# Side-chain swaps in a minibinder against riboflavin kinase

Target, riboflavin kinase from a Rhodospirillaceae bacterium: MQNKMLTGRITTGLGKAAGFMDVEWANQAFCDILGQLPFPGTVNVKLSSNEDMKVWSCIKSVPGQLIKPPDPNWCKSFVYKAEISGKIKAAIILPDVKDYPDDQMELIASENVRERLSLEDGDQVNIEIWVDGRLD

Starting binder: NEKIKKLEKSHKKLQKYLKELRKELKSTSKKNKKKREEIKQEKADTHFLMALIQTMIVMLLNQ

The two are predicted to dock like this:
Amino acid sequence: MQNKMLTGRITTGLGKAAGFMDVEWANQAFCDILGQLPFPGTVNVKLSSNEDMKVWSCIKSVPGQLIKPPDPNWCKSFVYKAEISGKIKAAIILPDVKDYPDDQMELIASENVRERLSLEDGDQVNIEIWVDGRLD
Amino acid sequence: NEKIKKLEKSHKKLQKYLKELRKELKSTSKKNKKKREEIKQEKADTHFLMALIQTMIVMLLNQ
């Protein structure tokens, strides 16, 4: 089992795309991923250093939990178990598409990260990521 | 499976939105770097939400 640490900056969360989620969070599905009930919403984290980007590239090269799409015409995605600032259980959901930024990750979390950690856009946050995280 | 149908509907709306964002990016001047970055970020968010939805569907189907 391996875990990696990286630092990023909180950025503006979901824009207009969030309005297309008509469904309240399917909490049971996320509970199976996180091990507890998720907080609705997501956290965007932008990587700024070459060292953190190299760590992220390394994480992506190790098999994470592949999510085989239910429709074969949909794109693959990967899920990684994570923890934010040593306090908040989280998961990274990574779409396997070419035009997703290499310097960004987006997370679901068990708590309201911004409120719990008193974070605003541009603030740094530490993220621990588990590279052998199974999510069965 | 009413939850799965709602998730599939949201995924379809996001696919349509992603197509609109691609058109918008193509029609936005390369000199307008701020607008282009906003569109690229919206595309990234849209891809993320589609991946999130499919993850939720997969987990529900495995129950």

All structures here are computed models of the complex, and the binding outcomes drawn from them are predictions, not measurements.

## Step 1: T46I+L52F+V58P

Put simply, T46I+L52F+V58P is predicted to make this binder stick much less tightly. In its second helix, Ile46 gains target Phe20, and Phe52 spreads beyond target Phe30 and Ile93 to Trp25, Ala26, Ala29 and Ile33. Pro58 loses valine's contact with target Ile67. Proline disrupts helices and may outweigh the added packing, though its effect is not isolated. The starting design remains the current lead.

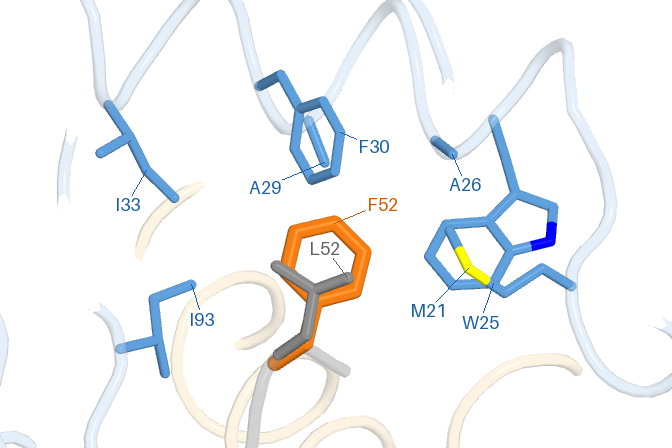
L52F, with the old side chain gray, the new one orange, and target residues including Trp25, Phe30 and Ile93 blue. Only one of the repeated predictions is pictured each time, with dashes for its possible hydrogen bonds; some don't hold up in repeat predictions, and the text doesn't count them.

## Step 2: H11W+E42Y+I57W

For the H11W+E42Y+I57W variant, predicted affinity falls sharply relative to the current lead. Beforehand, binder His11 in the first helix and Ile57 in the second both touch target Trp74, while binder Glu42 hydrogen-bonds to the backbone of target Lys16 and Ala17. Two new tryptophans might crowd the Trp74 loop, but the variant cannot be placed reliably enough to tell. It is dropped.

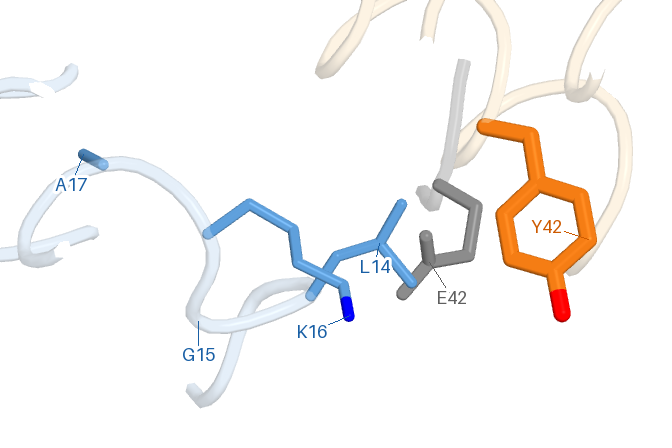
E42Y beside target Gly15, Lys16 and Ala17.

## Step 3: A51H+Q63S

For this binder, A51H+Q63S hinders predicted binding. Binder Ala51 rests against target Pro95; histidine keeps that contact, reaches target Ser77 and hydrogen-bonds to the backbone of Cys75 and Lys76. At the binder's tail, Ser63 loses only a glancing touch on target Gln28. The contacts do not explain the decline, although burying a polar ring may cost more than its bonds repay. Neither swap is kept.

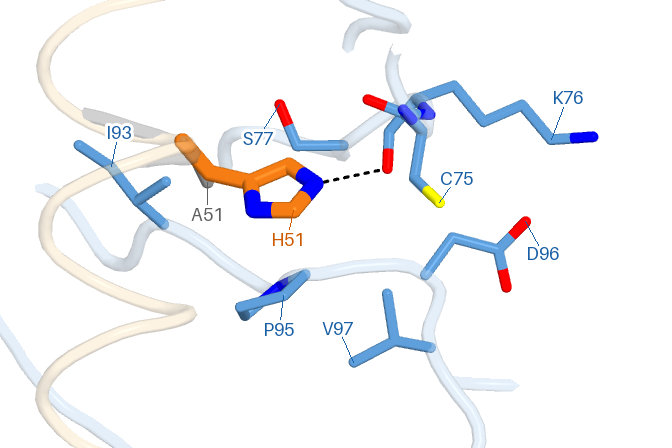
A51H with target Cys75, Lys76, Ser77 and Pro95.

## Step 4: E42Y+D45S

Benchmarked against the current lead, E42Y+D45S ranks lower for predicted binding. Binder Glu42 and Asp45 hydrogen-bond to the target backbone from Gly15 to Ala17, whereas their replacements simply lean on target Leu14. Neighbouring polar links to target Asp99 and Gln104 also disappear, suggesting that the pair loosens this end of the second helix. The lead is unchanged.

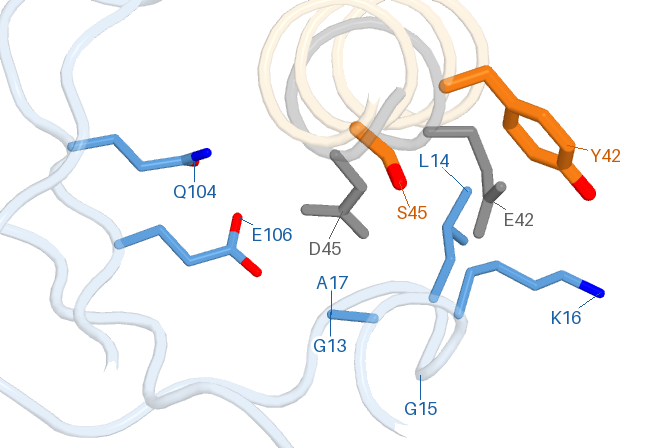
D45S and E42Y near target Leu14, Gly15, Lys16 and Ala17.

## Step 5: E42L+F48Y+M59Y

E42L+F48Y+M59Y is expected to make the binder hold the target far less tightly, and is set aside. In the lead, binder Phe48 lies against target Thr42, Ile93 and Glu106, and binder Met59 against target Ala29 and Ile33. The tyrosines may fit these sites poorly, and leucine cannot make binder Glu42's side-chain hydrogen bonds. Without a dependable model of the variant, the cause stays open.

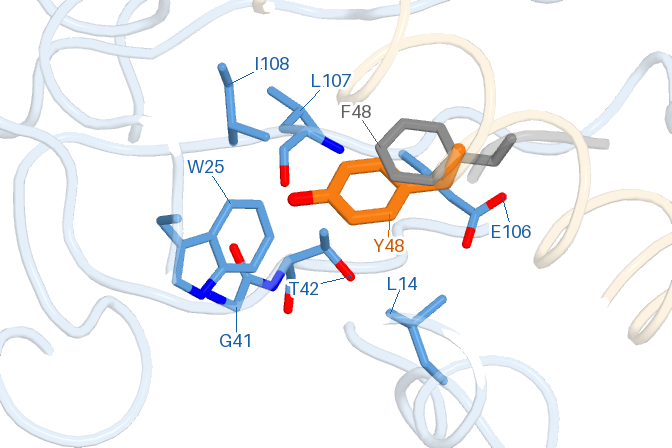
F48Y, laid onto the earlier design's pose, near target Thr42, Glu106 and Ile108.

## Step 6: E42Q+A51L

With E42Q+A51L, computed affinity drops far below the current lead's. Binder Gln42 lets go of the target's Lys16 region, while Leu51 trades target Pro95 for Phe30, Ser77 and Ile93. A turn along, binder Gln54 loses target Pro69 and Ser77, and binder Thr55 loses target Ile67. As with histidine, a larger residue at 51 may disturb how the helix sits. Both swaps are discarded.

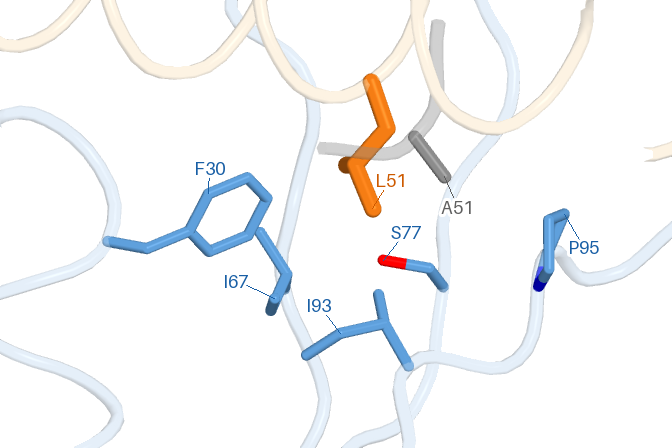
A51L among target Phe30, Ser77, Ile93 and Pro95.

## Step 7: L49M+Q54M

L49M+Q54M is binding-neutral in the predictions. Binder Met49 gives up leucine's contacts with target Leu14, Ala17 and Met21. Binder Met54 exchanges glutamine's hydrogen bonds to target Cys75 and Ser77 for broader packing that includes Ile67 and Lys76. The gains and losses may cancel, or neither may matter much. The lead stays.

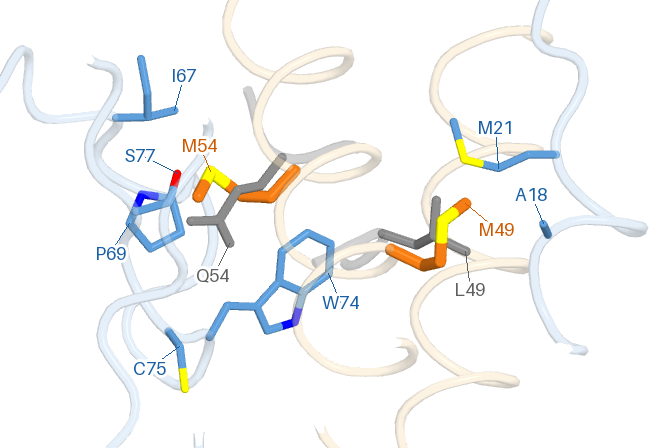
Q54M and L49M with target Met21, Ile67, Trp74 and Ser77.

## Step 8: K6E+R22K+E42I

Compared with the current lead, K6E+R22K+E42I ranks about equally for predicted binding and is not adopted. Binder position 6 has no lasting contact either way, and Arg22 only grazes target Asp99 before the swap. Binder Ile42 forfeits the backbone bonds to target Lys16 and Ala17, which suggests those bonds are dispensable.

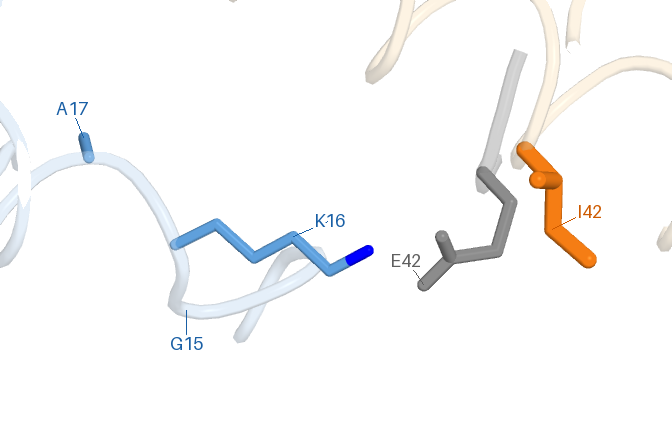
E42I next to target Gly15, Lys16 and Ala17.

## Step 9: S10T+R22Y+L60I

In short, S10T+R22Y+L60I leaves the modelled binder sticking about as before. Binder Ser10 hydrogen-bonds to the backbone of target Phe20; threonine instead bonds to target Asp22 and touches Met21, apparently an even trade. Binder positions 22 and 60 lose only faint contacts with target Asp99 and Ala29. Nothing is carried forward.

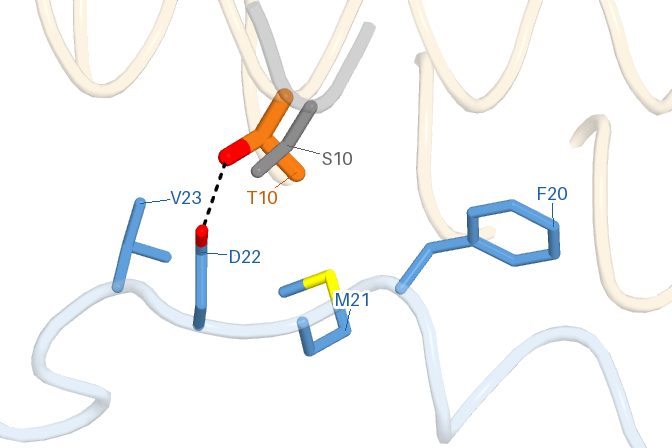
S10T alongside target Phe20, Met21 and Asp22.

## Step 10: K6R+E42A

For K6R+E42A, predicted affinity stays roughly level with the current lead, which is retained. Binder Arg6, like lysine, finds no stable partner, and Ala42 loses glutamate's contacts with target Gly15 through Ala17. Since both alanine and isoleucine are tolerated, losing Glu42's bonds probably does not by itself explain the earlier declines.

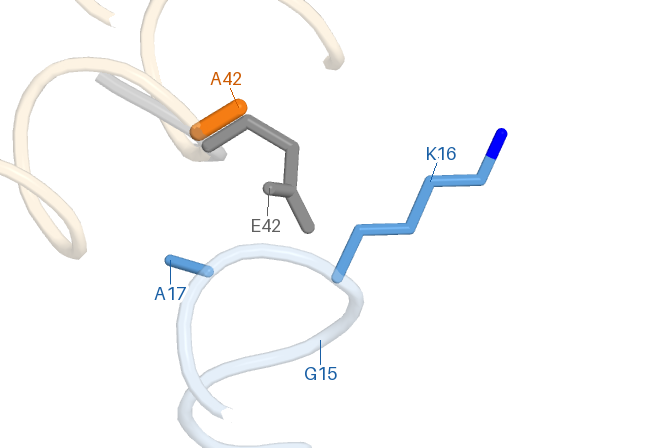
E42A facing target Gly15, Lys16 and Ala17.

## Step 11: E42Y+Q54R+L60Y

E42Y+Q54R+L60Y greatly hinders computed binding and is rejected. In the lead, binder Gln54 nestles against target Pro69 and Trp74, and binder Leu60 skims target Ala29. A charged arginine or a bulky ring could be awkward there, and binder Tyr42 has appeared only in poorer variants. No trustworthy arrangement emerges to separate these possibilities.

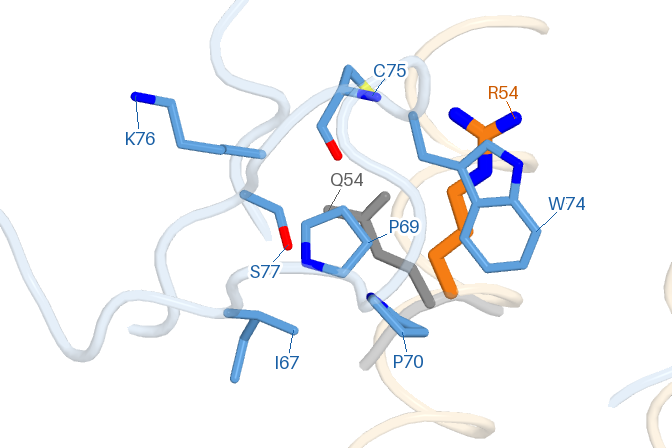
Q54R by target Pro69, Trp74, Cys75 and Ser77.

## Step 12: H47Y+F48K

Benchmarked against the current lead, H47Y+F48K ranks higher for predicted binding. Midway along the second helix, binder Tyr47 preserves histidine's contacts with target Pro95, Val97 and Asp99, including the Asp99 hydrogen bond, and adds Tyr100. Binder Lys48 lies along target Leu14, Tyr100 and Glu106 and hydrogen-bonds to Asn44 and Gln104, while binder Leu52 takes over phenylalanine's contact with target Thr42.

A flexible, positive side chain plausibly suits this polar, acidic site better than a phenyl ring. The close approach of like charges between binder Asp45 and target Glu106 also disappears. Neither swap is tested alone, and both enter the new lead.

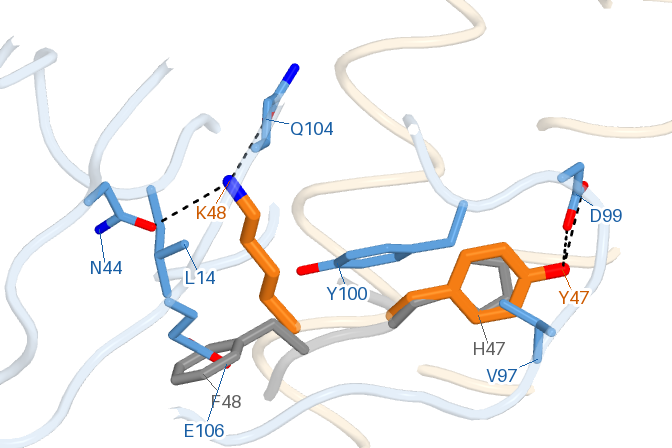
F48K and H47Y with target Asn44, Asp99, Tyr100, Gln104 and Glu106.

## Step 13: H11Y+Q54V+T55V

Put simply, H11Y+Q54V+T55V is predicted to make the binder stick more tightly. Binder Tyr11 stays against target Trp74 and adds a hydrogen bond to the Cys75 backbone. Binder Val54 surrenders glutamine's hold on those same residues and touches target Pro69. Binder Val55, with a methyl in place of threonine's hydroxyl, extends from target Phe30 to Ile67 and Ile93.

The first helix seems to take over securing the target loop while the second better matches a hydrophobic patch. All three swaps join the current lead.

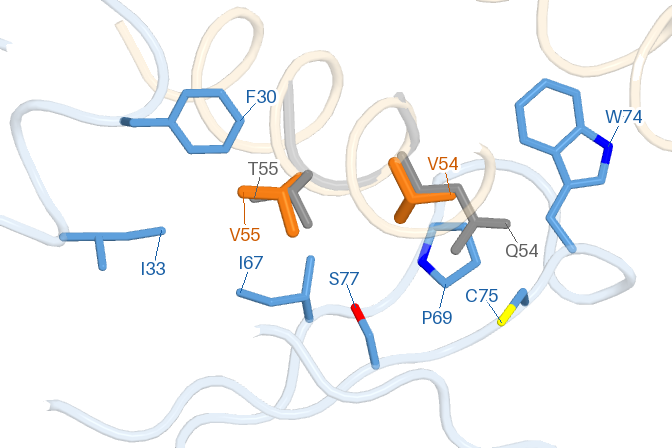
T55V and Q54V amid target Phe30, Ile67, Pro69 and Trp74.

## Step 14: Y11H+V55I

For Y11H+V55I, expected affinity falls steeply relative to the current lead, which stands. Histidine is shorter than binder Tyr11 and may miss the backbone of target Cys75, while isoleucine adds bulk where binder Val55 meets target Phe30, Ile67 and Ile93. The variant's placement is too uncertain to show which matters.

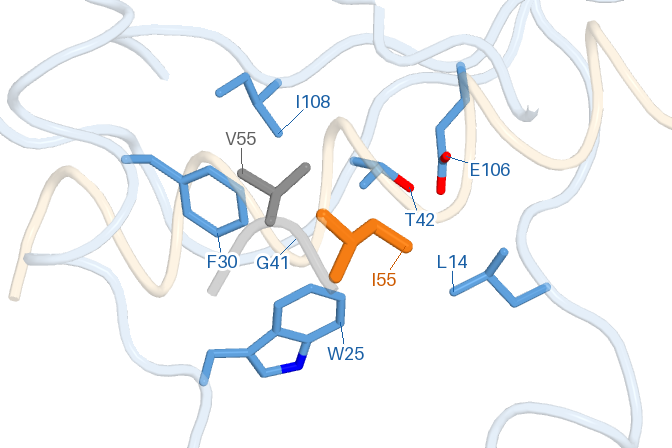
V55I, superimposed on the earlier design's pose, with target Trp25, Phe30 and Thr42.

## Step 15: Q15E+Y47T+L60F

For this binder, Q15E+Y47T+L60F severely hinders predicted binding and is not kept. Threonine is probably too short to cover target Pro95, Val97, Asp99 and Tyr100 as binder Tyr47 does. However, binder Glu15 also brings charge near target Trp74, and binder Phe60 brings bulk near target Ala29. With no convincing complex, the blame cannot be divided.

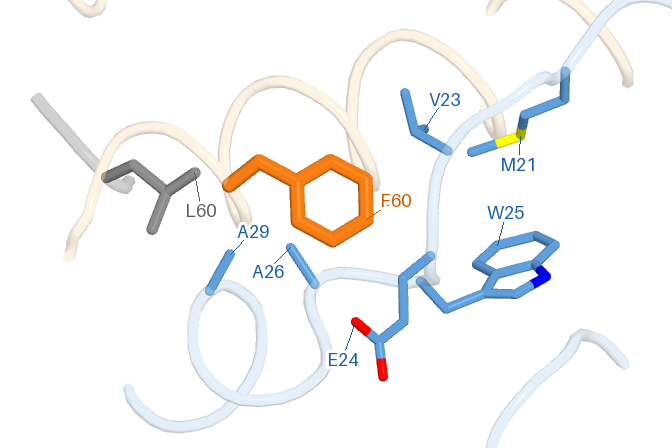
L60F, overlaid on the earlier design's pose, near target Trp25, Ala26 and Ala29.

## Step 16: Q41S+I53V

Set against the current lead, Q41S+I53V ranks far lower for modelled binding and is dropped. Both swaps shorten second-helix side chains: Gln41 hydrogen-bonds to target Gln104, and Ile53 only brushes target Met21. Serine may fall short of that bond, but the variant has no reliable structure, and the old contacts hardly explain so large a loss.

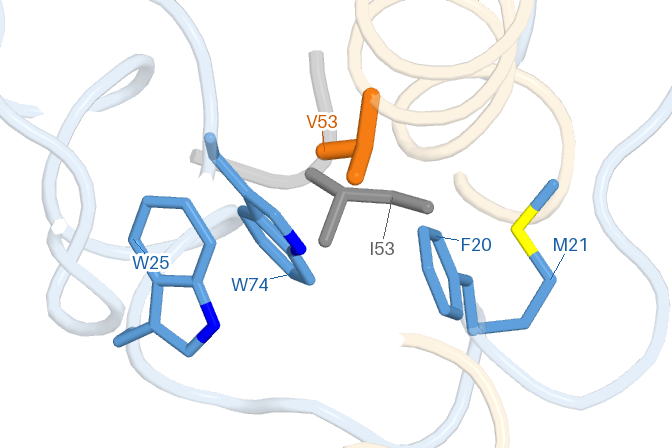
I53V with target Phe20, Met21, Trp25 and Trp74.

## Step 17: L49R+V55I

L49R+V55I is predicted to leave the binder holding on about as before, so the lead is unchanged. Binder Arg49 keeps target Leu14 but loses Ala17 and Ala18, and the first helix sheds contacts with target Ala17 and Phe20. Binder Ile55 retains valine's partners and adds target Ile33. Isoleucine can evidently fit, which points toward Y11H as the likelier problem in step 14.

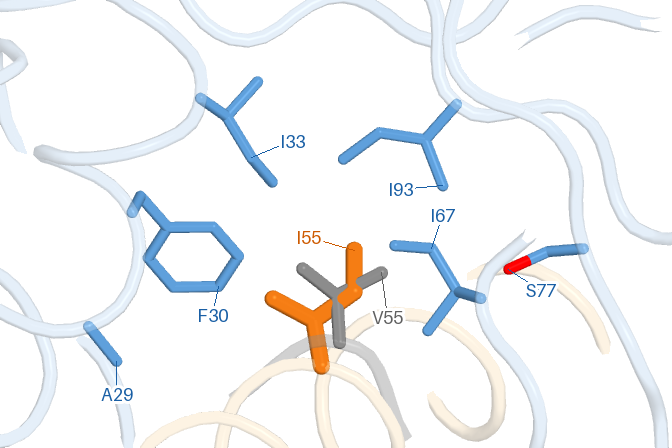
V55I among target Phe30, Ile33, Ile67 and Ile93.

## Step 18: Y11H+R22K

With Y11H+R22K, computed affinity falls far beneath the current lead's, and the variant, lacking a credible bound position, is discarded. Binder Arg22 has no regular target partner and R22K is tolerated in step 8, so losing Tyr11 is the probable cause. Earlier leads may manage with His11 because their Gln54 supplies the bond to target Cys75, which binder Val54 cannot.

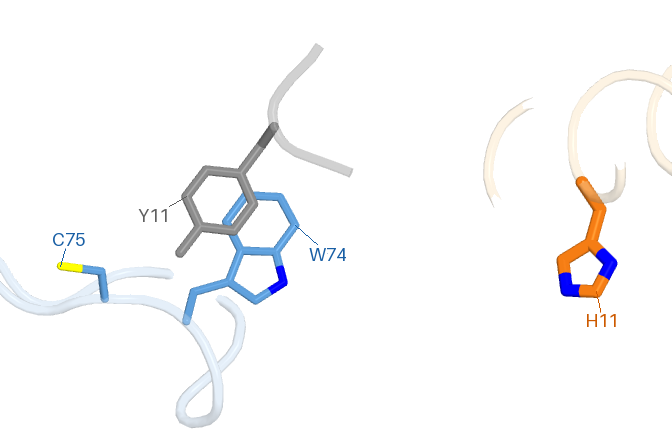
Y11H, placed on the earlier design's pose, beside target Trp74 and Cys75.

## Step 19: Y47Q+K48F+V54M

Y47Q+K48F+V54M hinders binding in the predictions and is not adopted. Binder Gln47 keeps the hydrogen bond to target Asp99, and binder Met54 covers more of the target loop around Pro69 than valine does. Binder Phe48 returns to target Thr42 and Ile93, losing lysine's bonds to Asn44 and Gln104, and binder Asp45 again sits close to target Glu106. This fits a preference for lysine at 48 without isolating it.

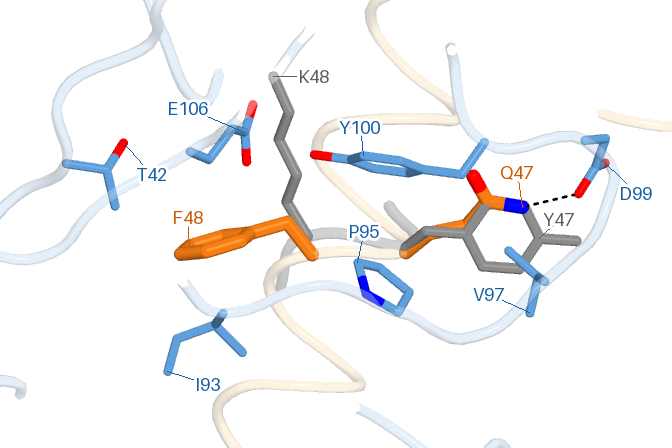
K48F and Y47Q with target Thr42, Ile93, Asp99, Tyr100 and Glu106.

## The final design

The best design carries H11Y+H47Y+F48K+Q54V+T55V, from steps 12 and 13. It ranks far above the start for predicted binding, and its interface is modelled with confidence.

Final binder: NEKIKKLEKSYKKLQKYLKELRKELKSTSKKNKKKREEIKQEKADTYKLMALIVVMIVMLLNQ

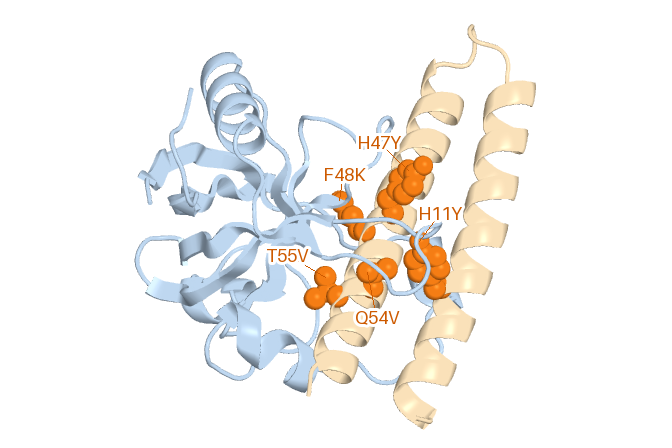
The whole final complex, with the target pale blue, the binder pale orange and side chains that differ from the start as orange spheres.

## What this target wants from a binder

The predictions favor a second helix that is polar in one stretch and hydrophobic in the next. In the polar stretch, they favor lysine at binder 48, reaching target Asn44, Gln104 and Glu106, together with tyrosine at binder 47 along the target's Asp99 loop. Binder Gln41 and Ile53 are worth keeping, since shortening both is costly. In the hydrophobic stretch, the preferred binder has a small Ala51 against target Pro95, Val54 against target Pro69, and Leu52, Met56 and valine or isoleucine at 55 around target Phe30.

On the first helix, the models favor Tyr11 against target Trp74 and Cys75, at least once binder position 54 is valine. Binder positions 6, 10 and 22 tolerate the swaps tried, as does 49, and 42 accepts alanine or isoleucine.

On the evidence of combined swaps, the predictions argue against proline within the second helix, bulk at binder 51, tyrosine at 42, threonine at 47, arginine at 54, and aromatic rings at 57, 59 or 60. Added contacts alone do not ensure better predicted binding.